The antibody covered a mostly helical surface of a bacterial DNA-binding transcriptional regulator of the Xre family, together with the adjoining loops. The structures and binding changes described here were all predicted by a computational model, not observed experimentally.

The target sequence was: MISYEPLWQTMKRHGATTYTLQAKAGISSSTIRRMQANESVSTNTLDTLCKFFNCELDDIVKFQPDEK

The starting Fv sequences were: VH: QVELVQSGAEVKKPGESLKISCKGSGYNLEFSNFGWVRQAPGKGLEWMGEIFFSISSTEYSPSFQGQVTISADKSISTAYLQWSSLKASDTAMYYCARYRISYPEDLYWGQGTLVTVSS VL: DIALTQPASVSGSPGQSITISCTGTSSNIGGIAYVSWYQQHPGKAPKLMIYEDDKRPSGVSNRFSGSKSGNTASLTISGLQAEDEADYYCSSPDESIETMVFGGGTKLTVL

In silico complex, binder last:
């Protein structure tokens, strides 16, 4: 699966909250809920996050093999 | 290794303008965040703001919003801090600090630029 | 001005352990953000000693350790040495003003 665990770590380093993403990066609440559930988002969302945090894509997402 | 070299000490009068620089050299400067820190004589550290090099975006501490301008020239890996009209209270040591959000342990400081503003 | 609260000074004898506190609020230390610690000798730039609450950069002695509980972060220096005599600052992002804040600084004297 695609995990957003790198995003949550990047937010801690920046001092950003999910409110910060909505208010400053313009990320919708539904998109935030999708990321919290490790669900898909557009590549435009990933681009916005990399720009907002001045970071690379692996600071936002990683591939994590499923454990089932 | 990353190295930061700041411009030399400045002696100015109130009302004059000033632009000081912080030049970075070394590895992987594209995603650099350059922050500016003020330390008034005998006082503690104060965060002024930062510039995100890859997107040329700036953020300011509320106390410094509208008081200074932070900018960069990516072609020479240099961040700037500037005043349009200096005050005596701007007398301080100014440090630049460079880090990347991916590697927070790789934080580098410039040597400092002493700015003295007096009549 | 939002600043983190540190004691103005602490002292210890060579070989002892000391702890420097850094107290903030739920909008900074008490939130989800990381605490950093810096050492500054007179006339020198600060040096990063602790990042992400409790991690040491390469080259920093394991005599330095960080911890955080609630609204308070702590820097502990064990086996005090004369060269540890310096000013120490904590920092944290603050959610309410959306920027970094420093503590007021603590002067460590080694007696």
């Amino acid at each position: 699966m695609i995990s957003y665990e790198p995003l949550w770590q990047t937010m801690k380093r920046h001092g950003a909250t999910t409110y910060t993403l909505q208010a400053k990066a313009g990320i919708s609440s539904s998109t935030i809920r999708r990321m919290q559930a490790n669900e898909s988002v557009s590549t435009n969302t990933l681009d916005t996050l990399c720009k907002f945090f001045n970071c690379e894509l692996d600071d936002i997402v990683k591939f994590q093999p499923d454990e089932k | 290794q990353v190295e930061l070299v700041q411009s030399g000490a400045e002696v100015k009068k109130p009302g004059e303008s000033l632009k000081i620089s912080c030049k970075g050299s070394g590895y992987n400067l594209e995603f650099s965040n350059f922050g500016w820190v003020r330390q008034a004589p005998g006082k503690g550290l104060e965060w002024m703001g930062e510039i995100f090099f890859s997107i040329s975006s700036t953020e300011y501490s509320p106390s410094f919003q509208g008081q200074v301008t932070i900018s960069a020239d990516k072609s020479i890996s240099t961040a700037y801090l500037q005043w349009s009209s200096l005050k005596a209270s701007d007398t301080a040591m100014y440090y630049c600090a460079r880090y990347r959000i991916s590697y927070p342990e790789d934080l580098y400081w410039g040597q400092g630029t002493l700015v003295t503003v007096s009549s | 001005d939002i600043a983190l609260t540190q004691p103005a000074s602490v002292s210890g004898s060579p070989g002892q352990s000391i702890t420097i506190s850094c107290t903030g609020t739920s909008s900074n230390i008490g939130g989800i953000a990381y605490v950093s610690w810096y050492q500054q000798h007179p006339g020198k730039a600060p040096k990063l000693m602790i990042y992400e609450d409790d991690k040491r950069p390469s080259g920093v002695s394991n005599r330095f350790s960080g911890s955080k509980s609630g609204n308070t972060a702590s820097l502990t220096i064990s086996g005090l040495q004369a060269e540890d005599e310096a000013d120490y600052y904590c920092s944290s992002p603050d959610e309410s003003i959306e920027t970094m804040v420093f503590g007021g600084g603590t002067k460590l004297t080694v007696l």

Numbering runs sequentially along each chain, not by an antibody scheme. Antibody residues are marked heavy or light, and all others are the target's.

At the start, heavy CDR1 and CDR2 gathered around the loop residue Asn54, while heavy CDR3, light Tyr34 and light Glu52 surrounded the helical Arg13. Light CDR3 reached Thr17 and Lys24. Each step mutated the best design so far, called the template.

The first step, heavy Ser54→Arg/light Ile32→Gly, weakened predicted binding. Heavy Ser54 had hydrogen-bonded to Asn54, whereas light Ile32 had only grazed Lys12 and Ala16. The variant could not be placed reliably on the target, so the cause remained unclear.

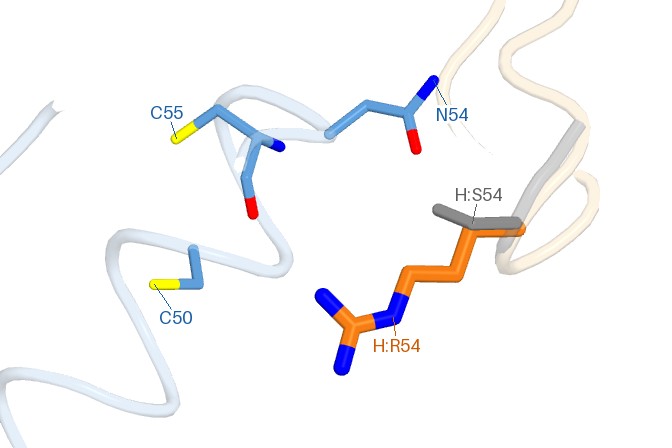
Heavy Ser54→Arg is overlaid on the template pose near Cys50, Asn54 and Cys55, with the old side chain gray, the new one orange and target residues blue. Dashes in these pictures mark polar contacts in a single prediction; only those that persist from model to model count as bonds in the text.

With heavy Phe52→Asn/heavy Ser54→Tyr, the modelled interaction became much stronger, and this variant became the template. Heavy Phe52 had simply rested against Asn54. The asparagine kept that packing and hydrogen-bonded to Asn54 and the backbone of Lys51 and Phe52, while the tyrosine exchanged serine's hydrogen bond for packing against Lys51. Heavy Phe31 and heavy Asn33 lost their bonds to Asn54. An amide, both donor and acceptor, plausibly suited this polar patch, though neither mutation was tested alone.

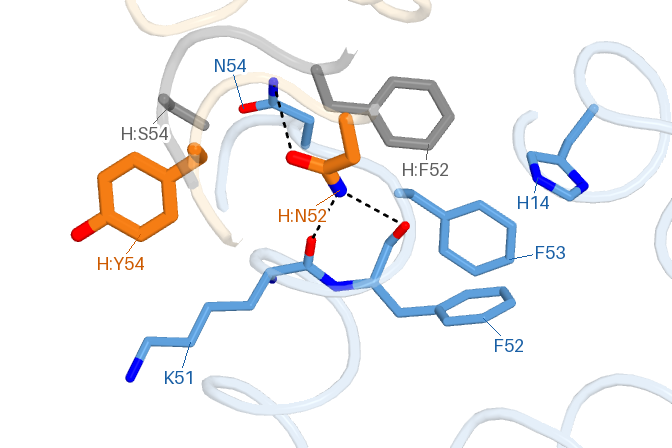
Heavy Phe52→Asn/heavy Ser54→Tyr is shown beside Lys51, Phe52 and Asn54.

Heavy Asn33→Lys/heavy Glu59→Thr was predicted to be severely damaging. The original residues had made only glancing contacts, heavy Asn33 with Phe53 and Asn54, and heavy Glu59 with His14 and Lys24. A long lysine may have crowded the Asn54 site, but there was no dependable pose to check.

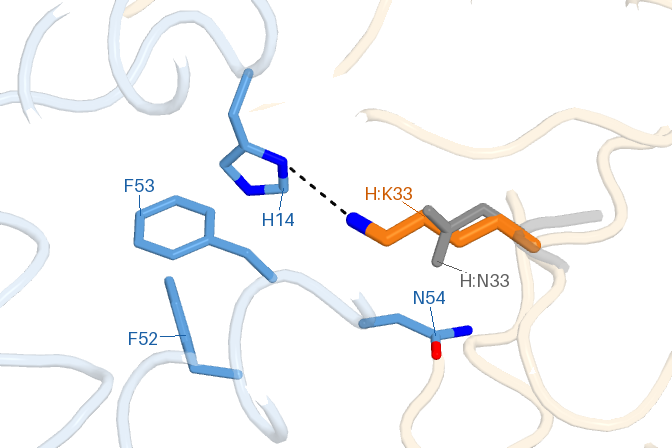
Heavy Asn33→Lys is shown near His14, Phe53 and Asn54.

Next, heavy Tyr54→Gln/heavy Glu59→Ala was predicted to boost binding, and both mutations were carried forward. Glutamine still lay against Lys51 but also packed and hydrogen-bonded with Asn54, and heavy Phe31 and heavy Asn33 recovered their bonds to that residue. The alanine made no persistent contact, so the fuller polar network seemed the likelier explanation.

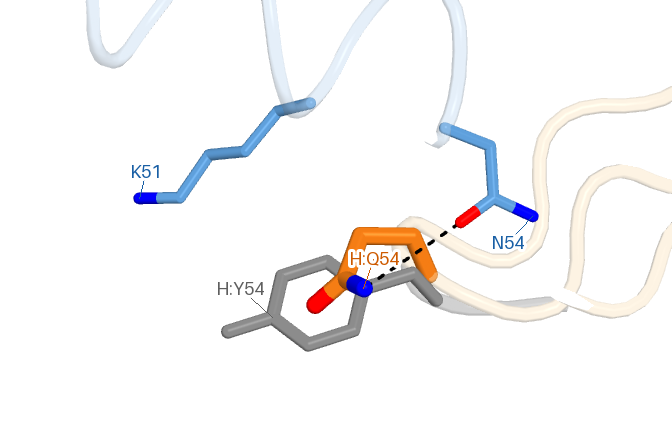
Heavy Tyr54→Gln is shown with Lys51 and Asn54.

Predicted binding was far weaker after heavy Ser32→Gly/light Tyr34→Pro. Heavy Ser32 had bonded to Asn54 through its backbone, and light Tyr34 had bonded to Gln9 while lying against Lys12 and Arg13. No trustworthy pose emerged. Glycine loosens a backbone and proline constrains it, so either loop might have changed shape.

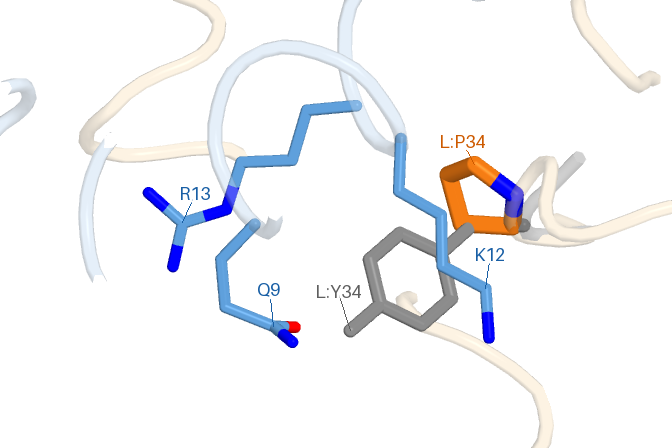
Light Tyr34→Pro is overlaid on the template pose beside Gln9, Lys12 and Arg13.

Heavy Phe31→Glu/light Glu95→Thr made the modelled interaction much weaker. The heavy Phe31 ring had covered Asn54, Cys55 and Glu56. Glutamate retained the backbone bond to Asn54 but lost that packing and brought a like charge close to Glu56. Light Thr95 still touched Thr17, which pointed to the heavy mutation as the main cost.

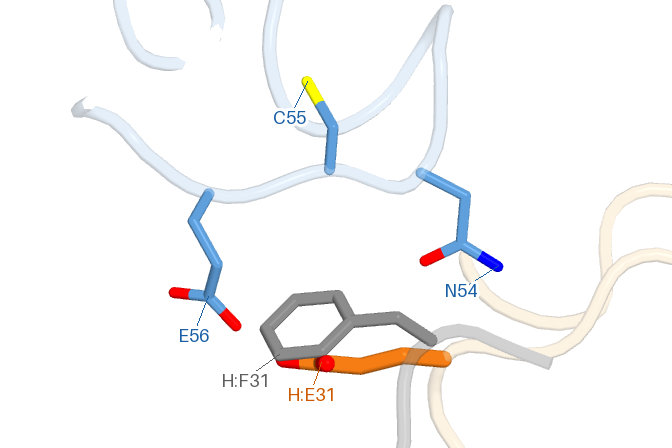
Heavy Phe31→Glu is shown against Asn54, Cys55 and Glu56.

The pairing heavy Asn52→Ser/light Glu52→Tyr was predicted to diminish binding sharply. Serine was perhaps too short to reproduce the asparagine's bonds to Lys51, Phe52 and Asn54, and tyrosine lacked the charge for light Glu52's salt bridge with Arg13. The variant's placement was too uncertain to examine either idea.

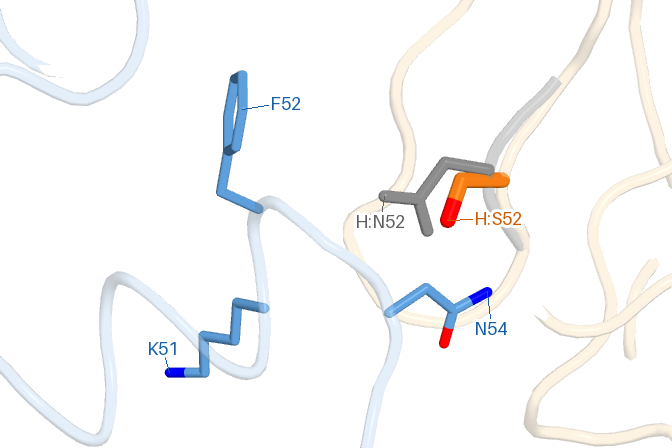
Heavy Asn52→Ser is overlaid on the template pose near Lys51, Phe52 and Asn54.

Heavy Phe31→His/light Tyr34→Ile gave much weaker predicted binding. Histidine only brushed Asn54, where phenylalanine had packed along the loop. Isoleucine retained the contact with Arg13 but not those with Gln9 and Lys12. New contacts from light Ile32 to Lys12 and light Glu98 to Thr20 apparently could not compensate.

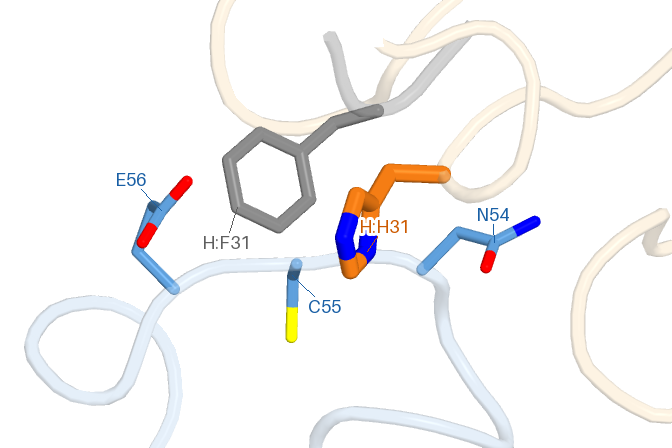
Heavy Phe31→His is shown beside Asn54, Cys55 and Glu56.

Heavy Ala59→Glu/light Ile32→Asn was predicted to be advantageous and supplied the next template. The restored glutamate now formed a salt bridge with Lys24, while light Asn32, like the isoleucine before it, scarcely reached Lys12. Heavy Ser102 gained a backbone bond to Arg13 and light Tyr34 packed against Gln9, although light Pro93 left His14. The charge pair probably helped, but its share was not isolated.

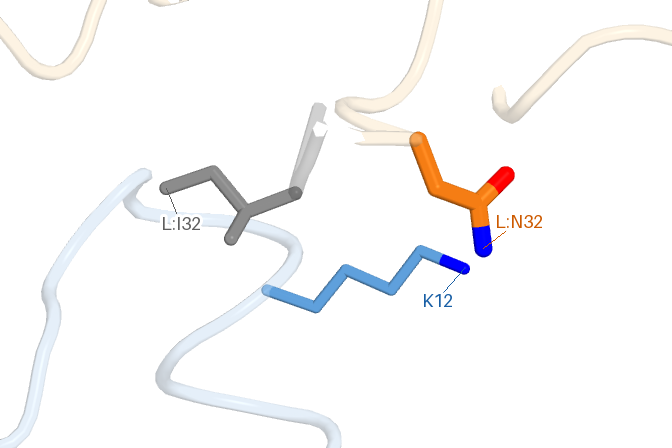
Light Ile32→Asn is shown near Lys12, with the previous antibody overlaid on the new pose.

The modelled interaction weakened with heavy Phe31→Lys/light Tyr34→Phe. Lysine formed a salt bridge with Glu56 but gave up the ring's packing, and light Phe34 stayed against Lys12 and Arg13 while losing Gln9. Bonds from heavy Asn33 to Asn54 and heavy Ser102 to Arg13 also disappeared. A complementary charge did not appear to repay these losses.

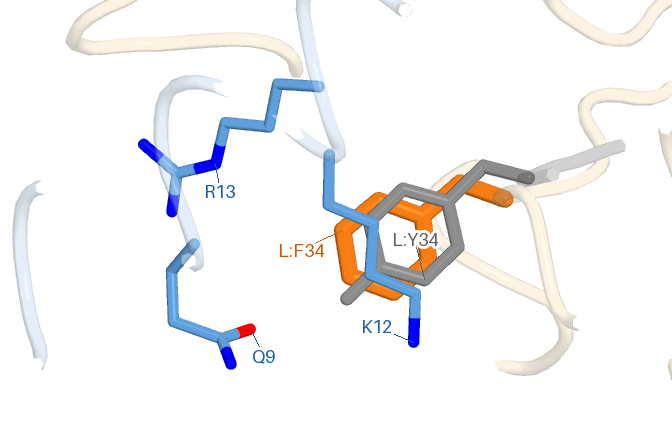
Light Tyr34→Phe is shown with Gln9, Lys12 and Arg13.

Heavy Asn33→Tyr/heavy Ile101→Glu was predicted to be highly damaging. Locally, both looked attractive. Tyrosine traded a bond to Asn54 for packing against His14 and Asn54 and a bond to the Phe53 backbone. Glutamate replaced a hydrophobic side chain lying across Arg13, His14 and Cys55, forming a salt bridge with Arg13 and a hydrogen bond to His14. However, heavy Asn52 lost its bonds to the target backbone and heavy Gln54 left Lys51. That disruption, or the cost of partly burying a charge, may have outweighed the gains.

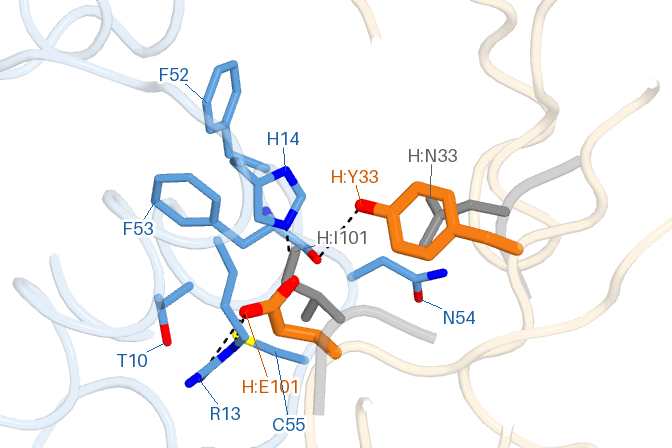
Heavy Asn33→Tyr/heavy Ile101→Glu is shown among Arg13, His14, Phe53, Asn54 and Cys55.

After heavy Ile55→Leu/heavy Pro104→Leu, predicted binding was weaker. The leucines kept their predecessors' partners, Lys51 and Arg13 respectively. Despite some gains elsewhere, hydrogen bonds were lost from heavy Asn52 to Phe52, heavy Gln54 to Asn54 and heavy Ile101 to Arg13, suggesting that the new shapes displaced their neighbours.

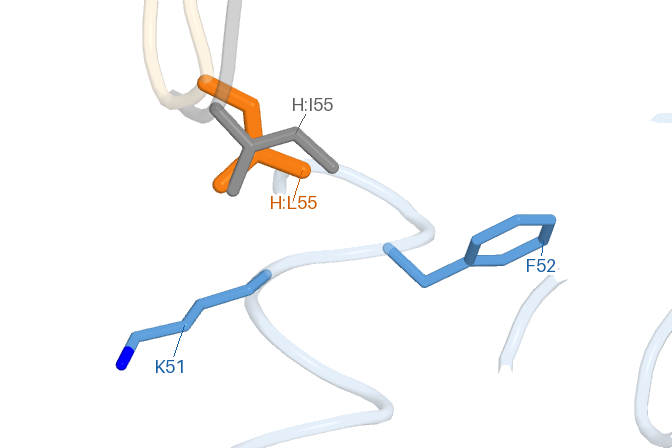
Heavy Ile55→Leu is shown next to Lys51 and Phe52.

Heavy Pro104→Gly/light Tyr34→Glu was predicted to diminish binding greatly. Both original rings had leaned on Arg13, and the variant had no reliable pose. Removing them probably stripped away packing that a nearby negative charge could not replace.

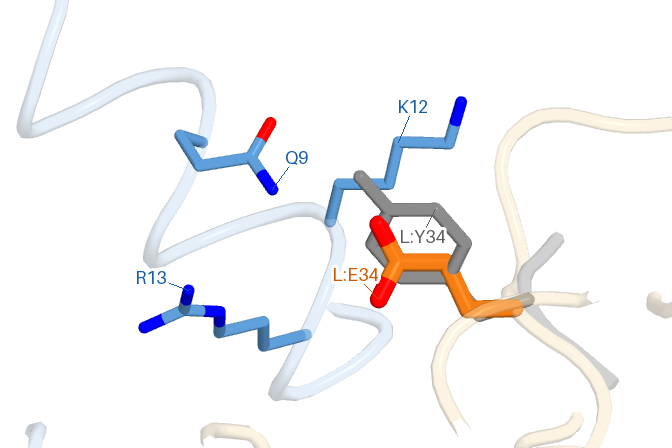
Light Tyr34→Glu is overlaid on the template pose by Gln9, Lys12 and Arg13.

With heavy Phe31→Thr/light Glu52→Gln, the modelled interaction was far weaker. Threonine hardly reached Asn54 and no longer covered Cys55 or Glu56. Neutral glutamine lost the salt bridge to Arg13, from which heavy Pro104 also withdrew. Both centres of the interface thus lost contacts together.

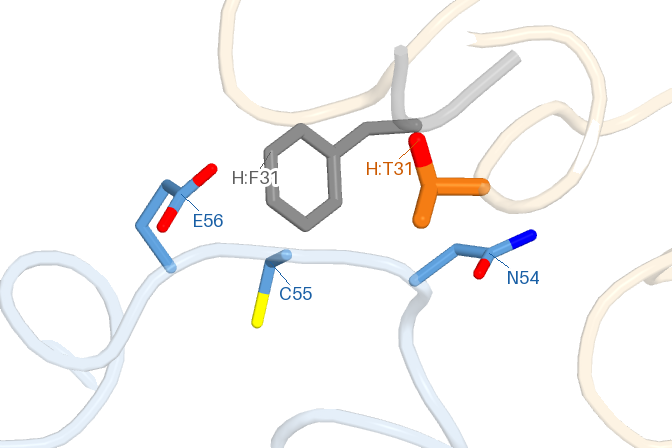
Heavy Phe31→Thr is shown near Asn54, Cys55 and Glu56.

Light Tyr34→Phe/light Ile97→Thr was predicted to be tolerated, with essentially no change, and the template was retained. Phenylalanine preserved the packing against Lys12 and Arg13 without contacting Gln9, and neither residue at light 97 engaged the target steadily. This suggested that the hydroxyl was dispensable, and that heavy Phe31→Lys had been the costlier half of the earlier pair.

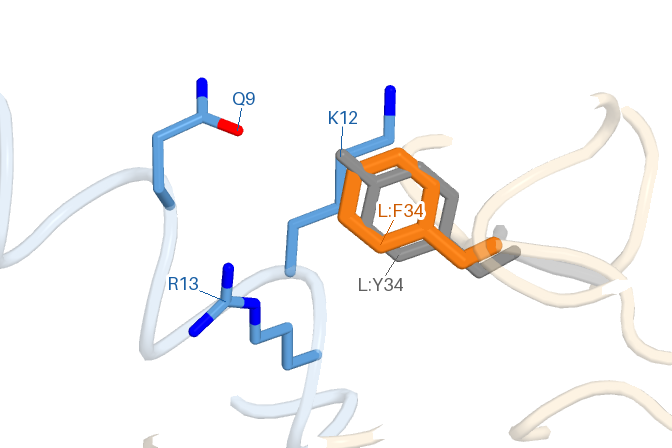
Light Tyr34→Phe is shown beside Gln9, Lys12 and Arg13.

Heavy Gln54→His/light Tyr34→Met left predicted binding much weaker. It removed both the amide that bonded to Asn54 and the ring that covered Lys12 and Arg13. Either loss could have mattered, but the complex was too uncertain to define the new contacts.

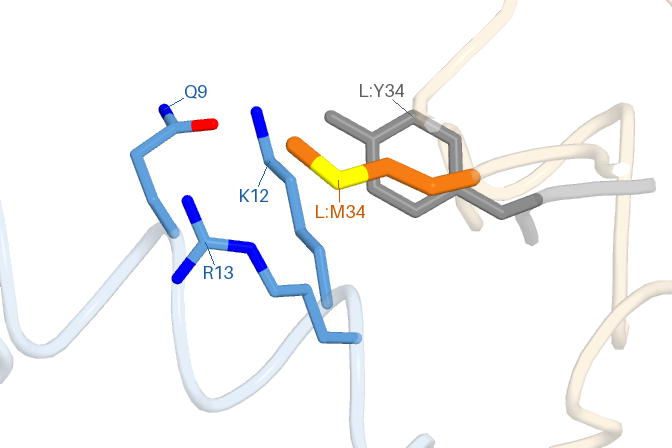
Light Tyr34→Met is shown with Gln9, Lys12 and Arg13.

The best design overall carried heavy Phe52→Asn/heavy Ser54→Gln/light Ile32→Asn, with heavy Glu59 back in place. Its interface was modelled with confidence, and its predicted binding was much stronger than that of the start.

Its sequences were: VH: QVELVQSGAEVKKPGESLKISCKGSGYNLEFSNFGWVRQAPGKGLEWMGEINFQISSTEYSPSFQGQVTISADKSISTAYLQWSSLKASDTAMYYCARYRISYPEDLYWGQGTLVTVSS VL: DIALTQPASVSGSPGQSITISCTGTSSNIGGNAYVSWYQQHPGKAPKLMIYEDDKRPSGVSNRFSGSKSGNTASLTISGLQAEDEADYYCSSPDESIETMVFGGGTKLTVL

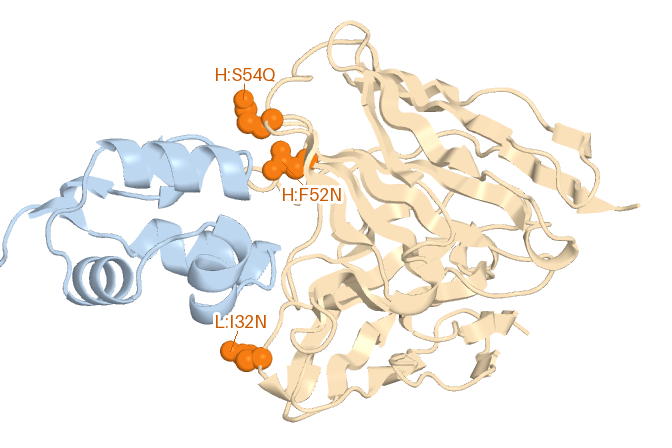
The final complex is shown with the target pale blue, the antibody pale orange and side chains that differ from the start as orange spheres.

Taken together, the predictions favored a binder that held both Asn54 and Arg13. Around Asn54 they favored amides at heavy 33, 52 and 54, flanked by heavy Phe31 over the loop and heavy Ile55 against Lys51. Around Arg13 they favored packing from heavy Ile101 and heavy Pro104, a carboxylate at light 52, and an aromatic ring, tyrosine or phenylalanine, at light 34. Glutamates at heavy 59 and light 98 complemented Lys24. Because the mutations came in pairs, these individual preferences remained inferences. The predictions argued against polar or charged replacements for heavy Phe31, non-aromatic residues at light 34, bulky ones at heavy 33, and new salt bridges bought at the expense of existing packing and hydrogen bonds.